The target is a bacterial RraA family protein: MESKINLPAPLLPDSIIQRAKALGSALLADGMKDLGVENDGAMSRDINPVDIYMRVVGTAFTLETENGDNLPIHLSMKLLSEGYVMVIDGKGFSGAAYFGDLIARQARAVGAAAMIVDGCVRDRDELTEMGYPVFAAGFMQRGPVKKNPGRVNCPITCGGVRVNPGDLVVGDADGVTVVPREKIEEALAAAEKKDAYEVERREKIQAYTHAKVSGGKLFNLSPAWVDKQLVGLGIKL

The starting nanobody, numbered sequentially along its chain: DVQLQASGGGSVQAGGSLRLSCVASQNILTLFFIGWYRQVPGSQRERVALIQGNRISYAGSVEGRFTISRDNAKNSIYLQMNNLKPEDSAVYYCRANYFGDYWGQGTQVTVSS

Nothing here was measured in a lab: all structures and effects on binding are computed predictions.

## Variant 1: L31N

L31N, in the binder's CDR1, was predicted to bind the target worse than the starting design. Neither version could be placed reliably on the target, so there were no contacts to explain the drop.

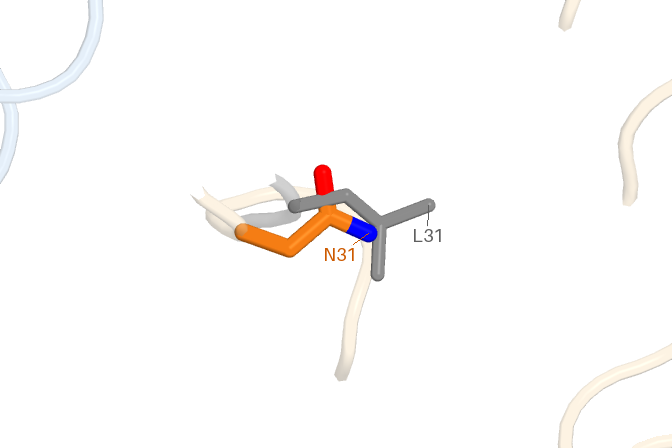
L31N, with the old side chain in gray and the new one in orange; target residues, blue in close-ups, are too distant to be drawn here. In every panel, a dashed line is a polar contact in that particular model; a bond that most other predictions lack is treated as absent in the text.

## Variant 2: Y98D

Y98D, in CDR3, seemed to help predicted binding a great deal. The nanobody now took up a well-defined position, with its D98 forming a salt bridge to target K21. Pairing a carboxylate with that lysine plausibly helped anchor the loop. The mutation was carried forward, making this the best design so far.

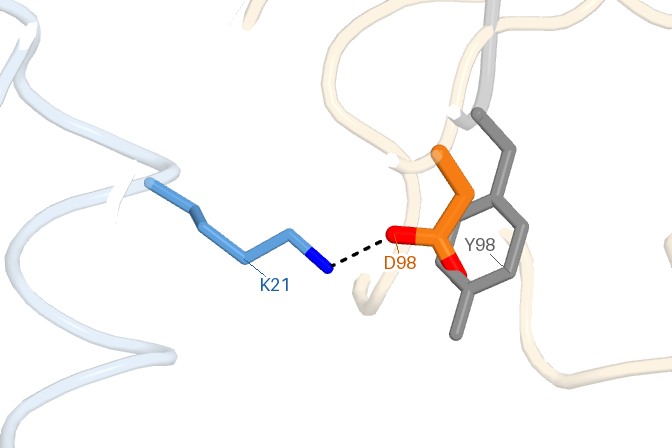
Y98D on the binder, shown with target K21.

## Variant 3: N97S

Against the best design so far, N97S had a negative computed effect on binding. In CDR3, N97 had hydrogen-bonded to the backbone of target Y53, whereas serine only grazed target Y53 and R55. Serine can form hydrogen bonds too, but was probably too short to make this one.

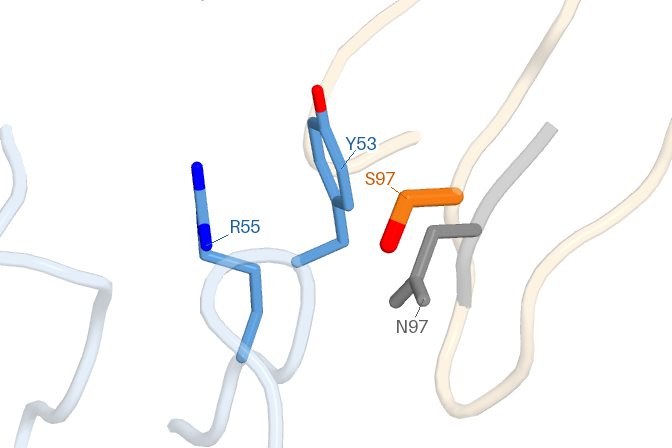
N97S, shown with target Y53 and R55.

## Variant 4: N54F

In silico, N54F looked like a downgrade. The CDR2 asparagine had hydrogen-bonded to target D195 and rested against V199 on the same helix. Phenylalanine, whose ring cannot replace that bond, made only glancing contact with both. The hydrogen bond from binder Q52 to target R55 also disappeared.

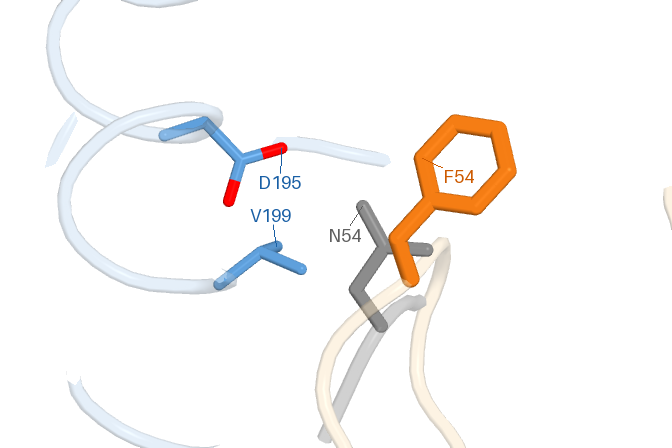
N54F, shown with target D195 and V199.

## Variant 5: N97D

Given N97D, the nanobody was expected to bind far worse. The hydrogen bond to the backbone of target Y53 gave way to a complex with no dependable arrangement. Aspartate is about the size of asparagine, but is charged and lacks its hydrogen bond donor. Together with the serine result, this suggested that both the reach and the chemistry of the amide mattered.

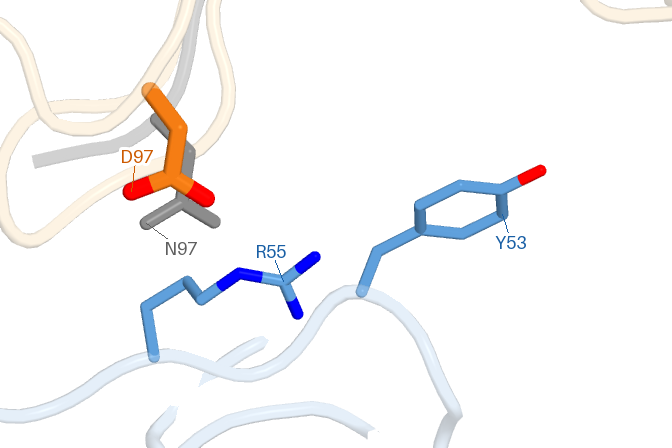
N97D, shown with target Y53 and R55.

## Variant 6: Q52R

Q52R, in CDR2, appeared to hurt modelled binding. Glutamine had hydrogen-bonded to target R55, and arginine instead put a positive charge beside it. The binder's own R55 gained a contact with target L27 and a salt bridge to target E198, but these apparently did not make up for the repulsion and the lost bond.

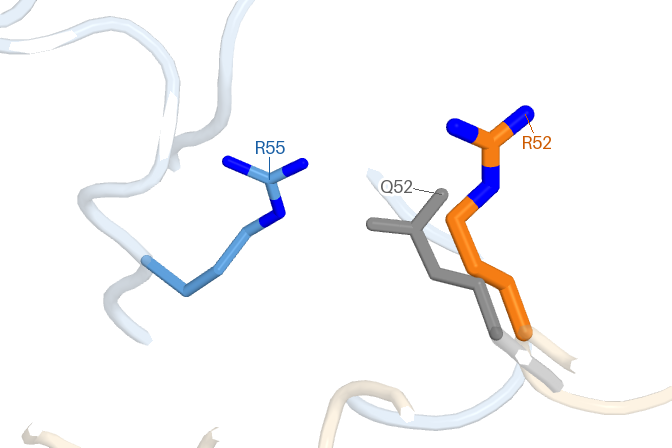
Q52R, shown with target R55.

## Variant 7: F32R

The computed outcome for F32R was strongly negative for binding. In CDR1, F32 had nestled against target K21, R55, V56 and V57, but with arginine the nanobody had no convincing placement. Valines and the hydrocarbon stems of lysine and arginine make a good surface for a phenyl ring, while the charged tips of those stems would likely repel another arginine.

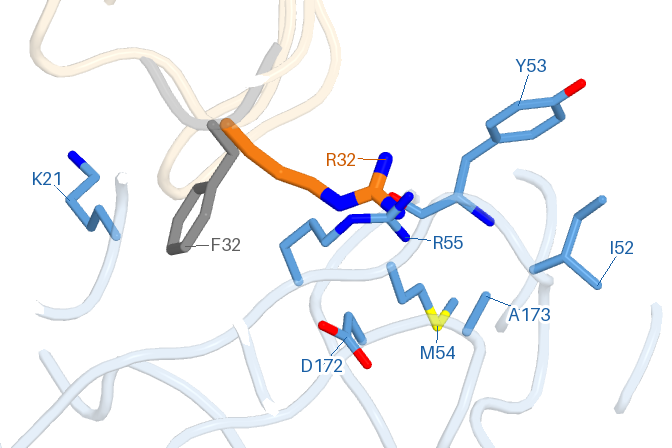
F32R laid onto the earlier design's pose, with target residues including K21, Y53, R55 and D172.

## Variant 8: F32V

F32V looked like a large downgrade in the predictions. Valine still met target K21 and R55 but no longer reached V56 or V57, suggesting that being hydrophobic was not enough. Binder F99 traded its contact with target A113 for K21 and R55, and binder Q52 lost its hydrogen bond to target R55.

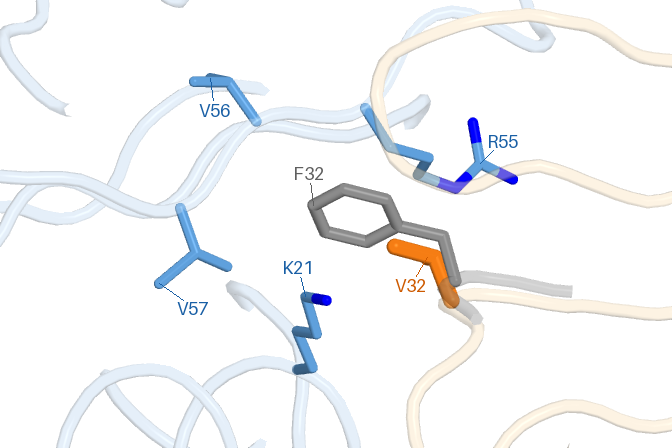
F32V, shown with target K21, R55, V56 and V57.

## Variant 9: L29T

With L29T, the nanobody was predicted to bind about as well as before. Leucine and threonine at this CDR1 position both merely brushed target Q18, so probably little was at stake. Binder F99 picked up a contact with target K21 to no clear benefit, and the mutation was not kept.

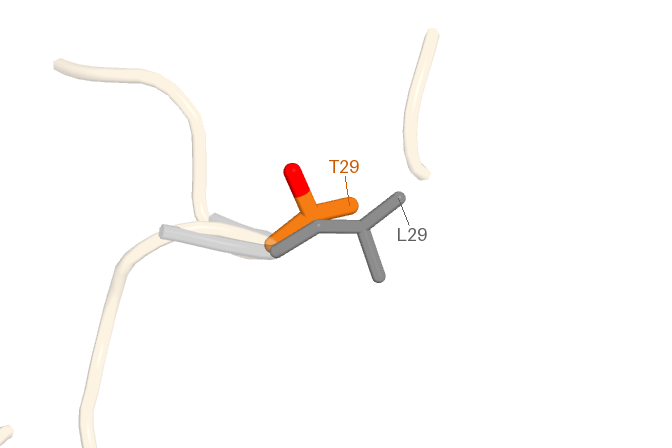
L29T, with no target residue near enough to be drawn.

## Variant 10: F32W

F32W seemed to hurt predicted binding badly. Where phenylalanine had fitted against target K21, R55, V56 and V57, tryptophan left the nanobody's position uncertain. The side chain was still aromatic, but its double ring may have been too bulky for the space.

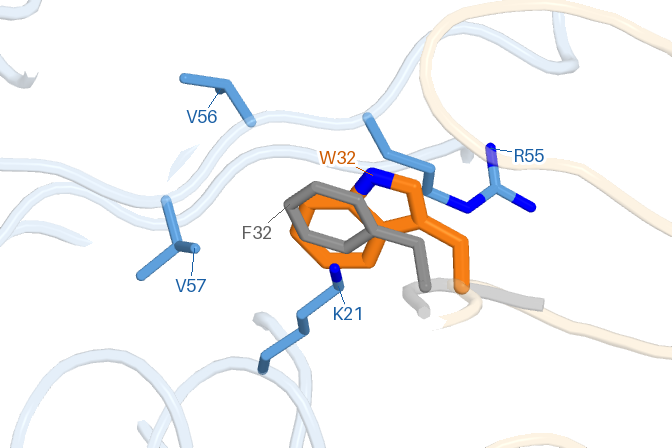
F32W, shown with target K21, R55, V56 and V57.

## Variant 11: F32D

Computed binding for F32D fell far below that of the best design so far, and no reliable complex emerged. An acid might seem a natural partner for target K21 and R55. However, the ring had also covered target V56 and V57, and a small, charged side chain was probably a poor substitute on that greasy surface.

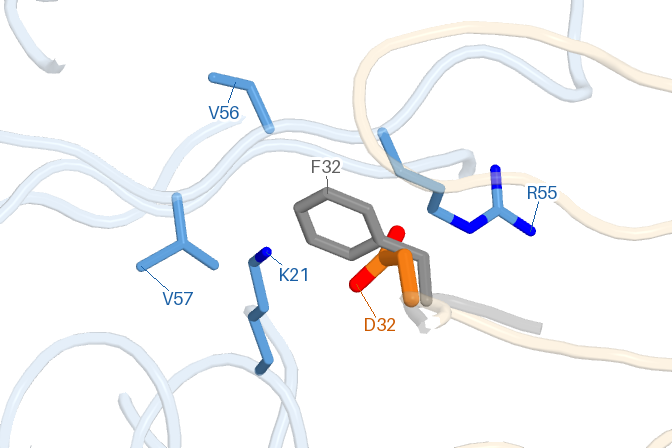
F32D, shown with target K21, R55, V56 and V57.

## Variant 12: N54E

Modelled next, N54E looked like a step down. Glutamate lost the hydrogen bond to target D195 and only skimmed that residue and V199. Binder Q52 also lost its bond to target R55. New contacts, from binder R55 to the backbone of target A22 and from binder F99 to target K21, did not rescue the variant. Like phenylalanine, glutamate has no donor to offer D195, which may explain both results.

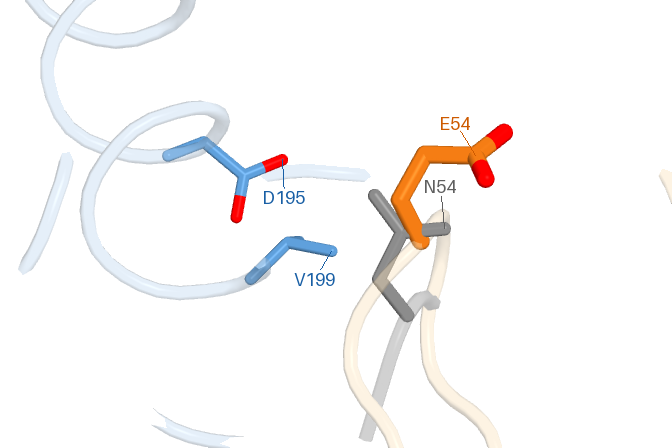
N54E, shown with target D195 and V199.

## Variant 13: D98F

D98F was expected to make the nanobody bind much worse. The salt bridge to target K21 was replaced by a faint touch from the ring. Both tyrosine and phenylalanine had now fared poorly here, supporting the idea that the charge pair was what mattered.

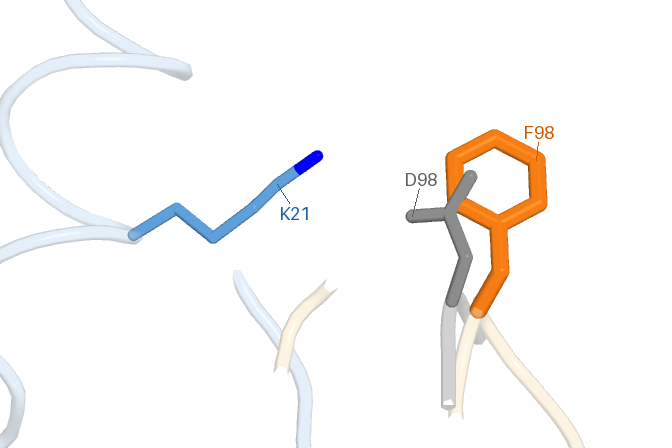
D98F, shown with target K21.

## Variant 14: Q52E

Q52E appeared to help modelled binding. The hydrogen bond to target R55 became a salt bridge, with little change in side chain shape. Negative beat neutral at this position and neutral beat positive, as one would expect beside an arginine. Q52E joined Y98D in the best design so far.

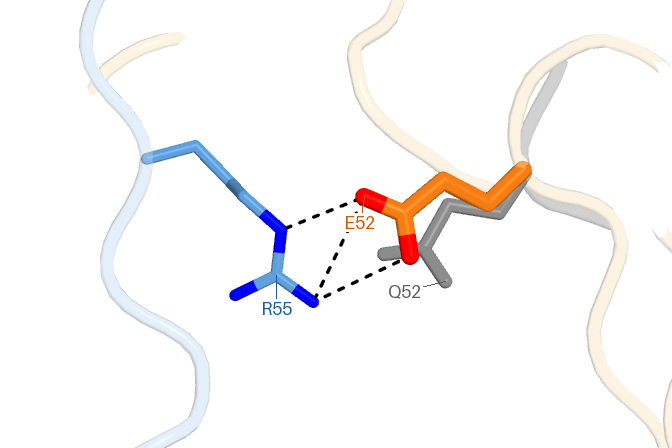
Q52E, shown with target R55.

## Variant 15: F32L

Compared with Y98D+Q52E, adding F32L was sharply negative for computed binding. Like valine, leucine kept contact with target K21 and R55 but lost V56 and V57, and binder F99 again came away from target A113. A branched side chain apparently could not span the patch as the flat ring did.

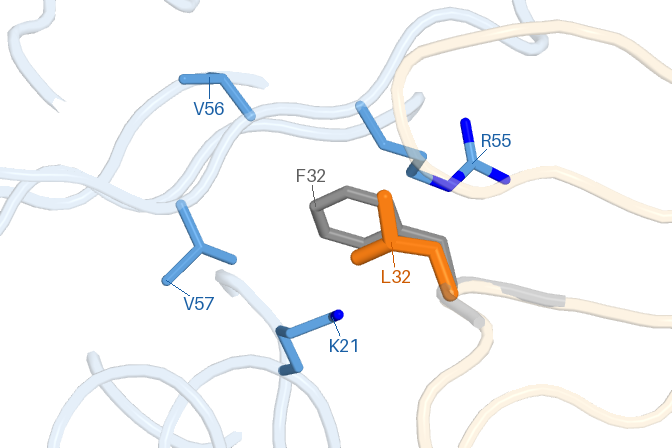
F32L, shown with target K21, R55, V56 and V57.

## Variant 16: R95E

In silico, R95E looked like a major downgrade. This CDR3 arginine had lain against target Y53, whereas glutamate found no lasting partner on the target. Binder F33 also lost contact with target R55, as did binder F99 with target V56. Arginine's long, positive side chain suits an aromatic ring, and it may have helped keep its neighbors in place too.

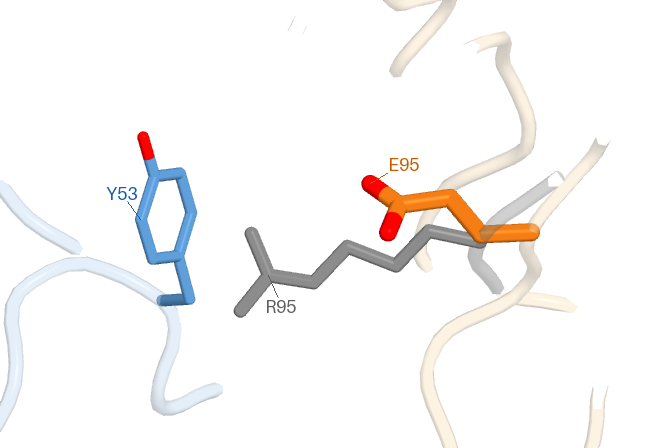
R95E, shown with target Y53.

## Variant 17: F99Y

Given F99Y, the nanobody was predicted to bind better. Tyrosine preserved this CDR3 position's contacts with target V56 and A113, while also settling against V57 and hydrogen-bonding to its backbone. The hydroxyl probably added a polar anchor without disturbing the fit of the ring. The mutation was kept.

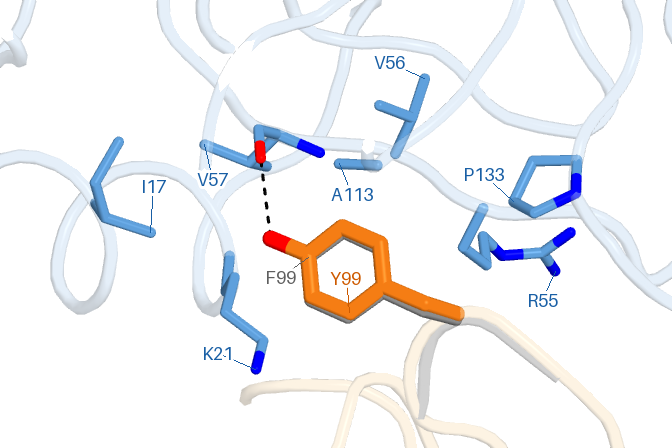
F99Y, with target residues including V56, V57 and A113.

## The final design

The best design overall was Q52E+Y98D+F99Y, predicted to bind far better than the starting nanobody and with a confidently modelled interface.

Its sequence: DVQLQASGGGSVQAGGSLRLSCVASQNILTLFFIGWYRQVPGSQRERVALIEGNRISYAGSVEGRFTISRDNAKNSIYLQMNNLKPEDSAVYYCRANDYGDYWGQGTQVTVSS

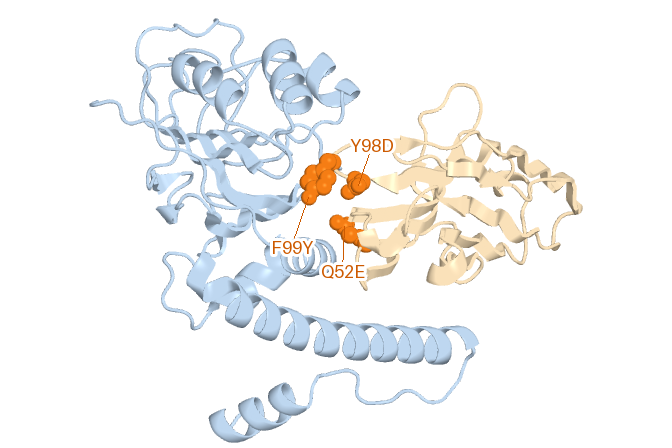
The whole final complex, with the target in pale blue, the binder in pale orange and the side chains of Q52E+Y98D+F99Y as orange spheres.

## What this target wants

The predictions favored acidic side chains facing the target's basic ones: binder D98 for target K21, and binder E52 for target R55. They also favored well-fitted rings over target V56 and V57. Binder position 32 needed phenylalanine, since the smaller, larger and charged replacements all did far worse, while position 99 benefited from a tyrosine able to bond to the target backbone.

Around this core, the preferred binder residues were asparagine at 54 for target D195, asparagine at 97 for the backbone of target Y53, and arginine at 95 to lie against that same tyrosine. Binder position 29, on the fringe, tolerated threonine.

The predictions argued against a positive charge at binder position 52, an aromatic ring at 98, and giving up either asparagine's hydrogen bond. They also discouraged adding acids indiscriminately. Negative charge helped where it formed a salt bridge, but at 32, 54, 95 and 97 it displaced a useful contact and weakened predicted binding.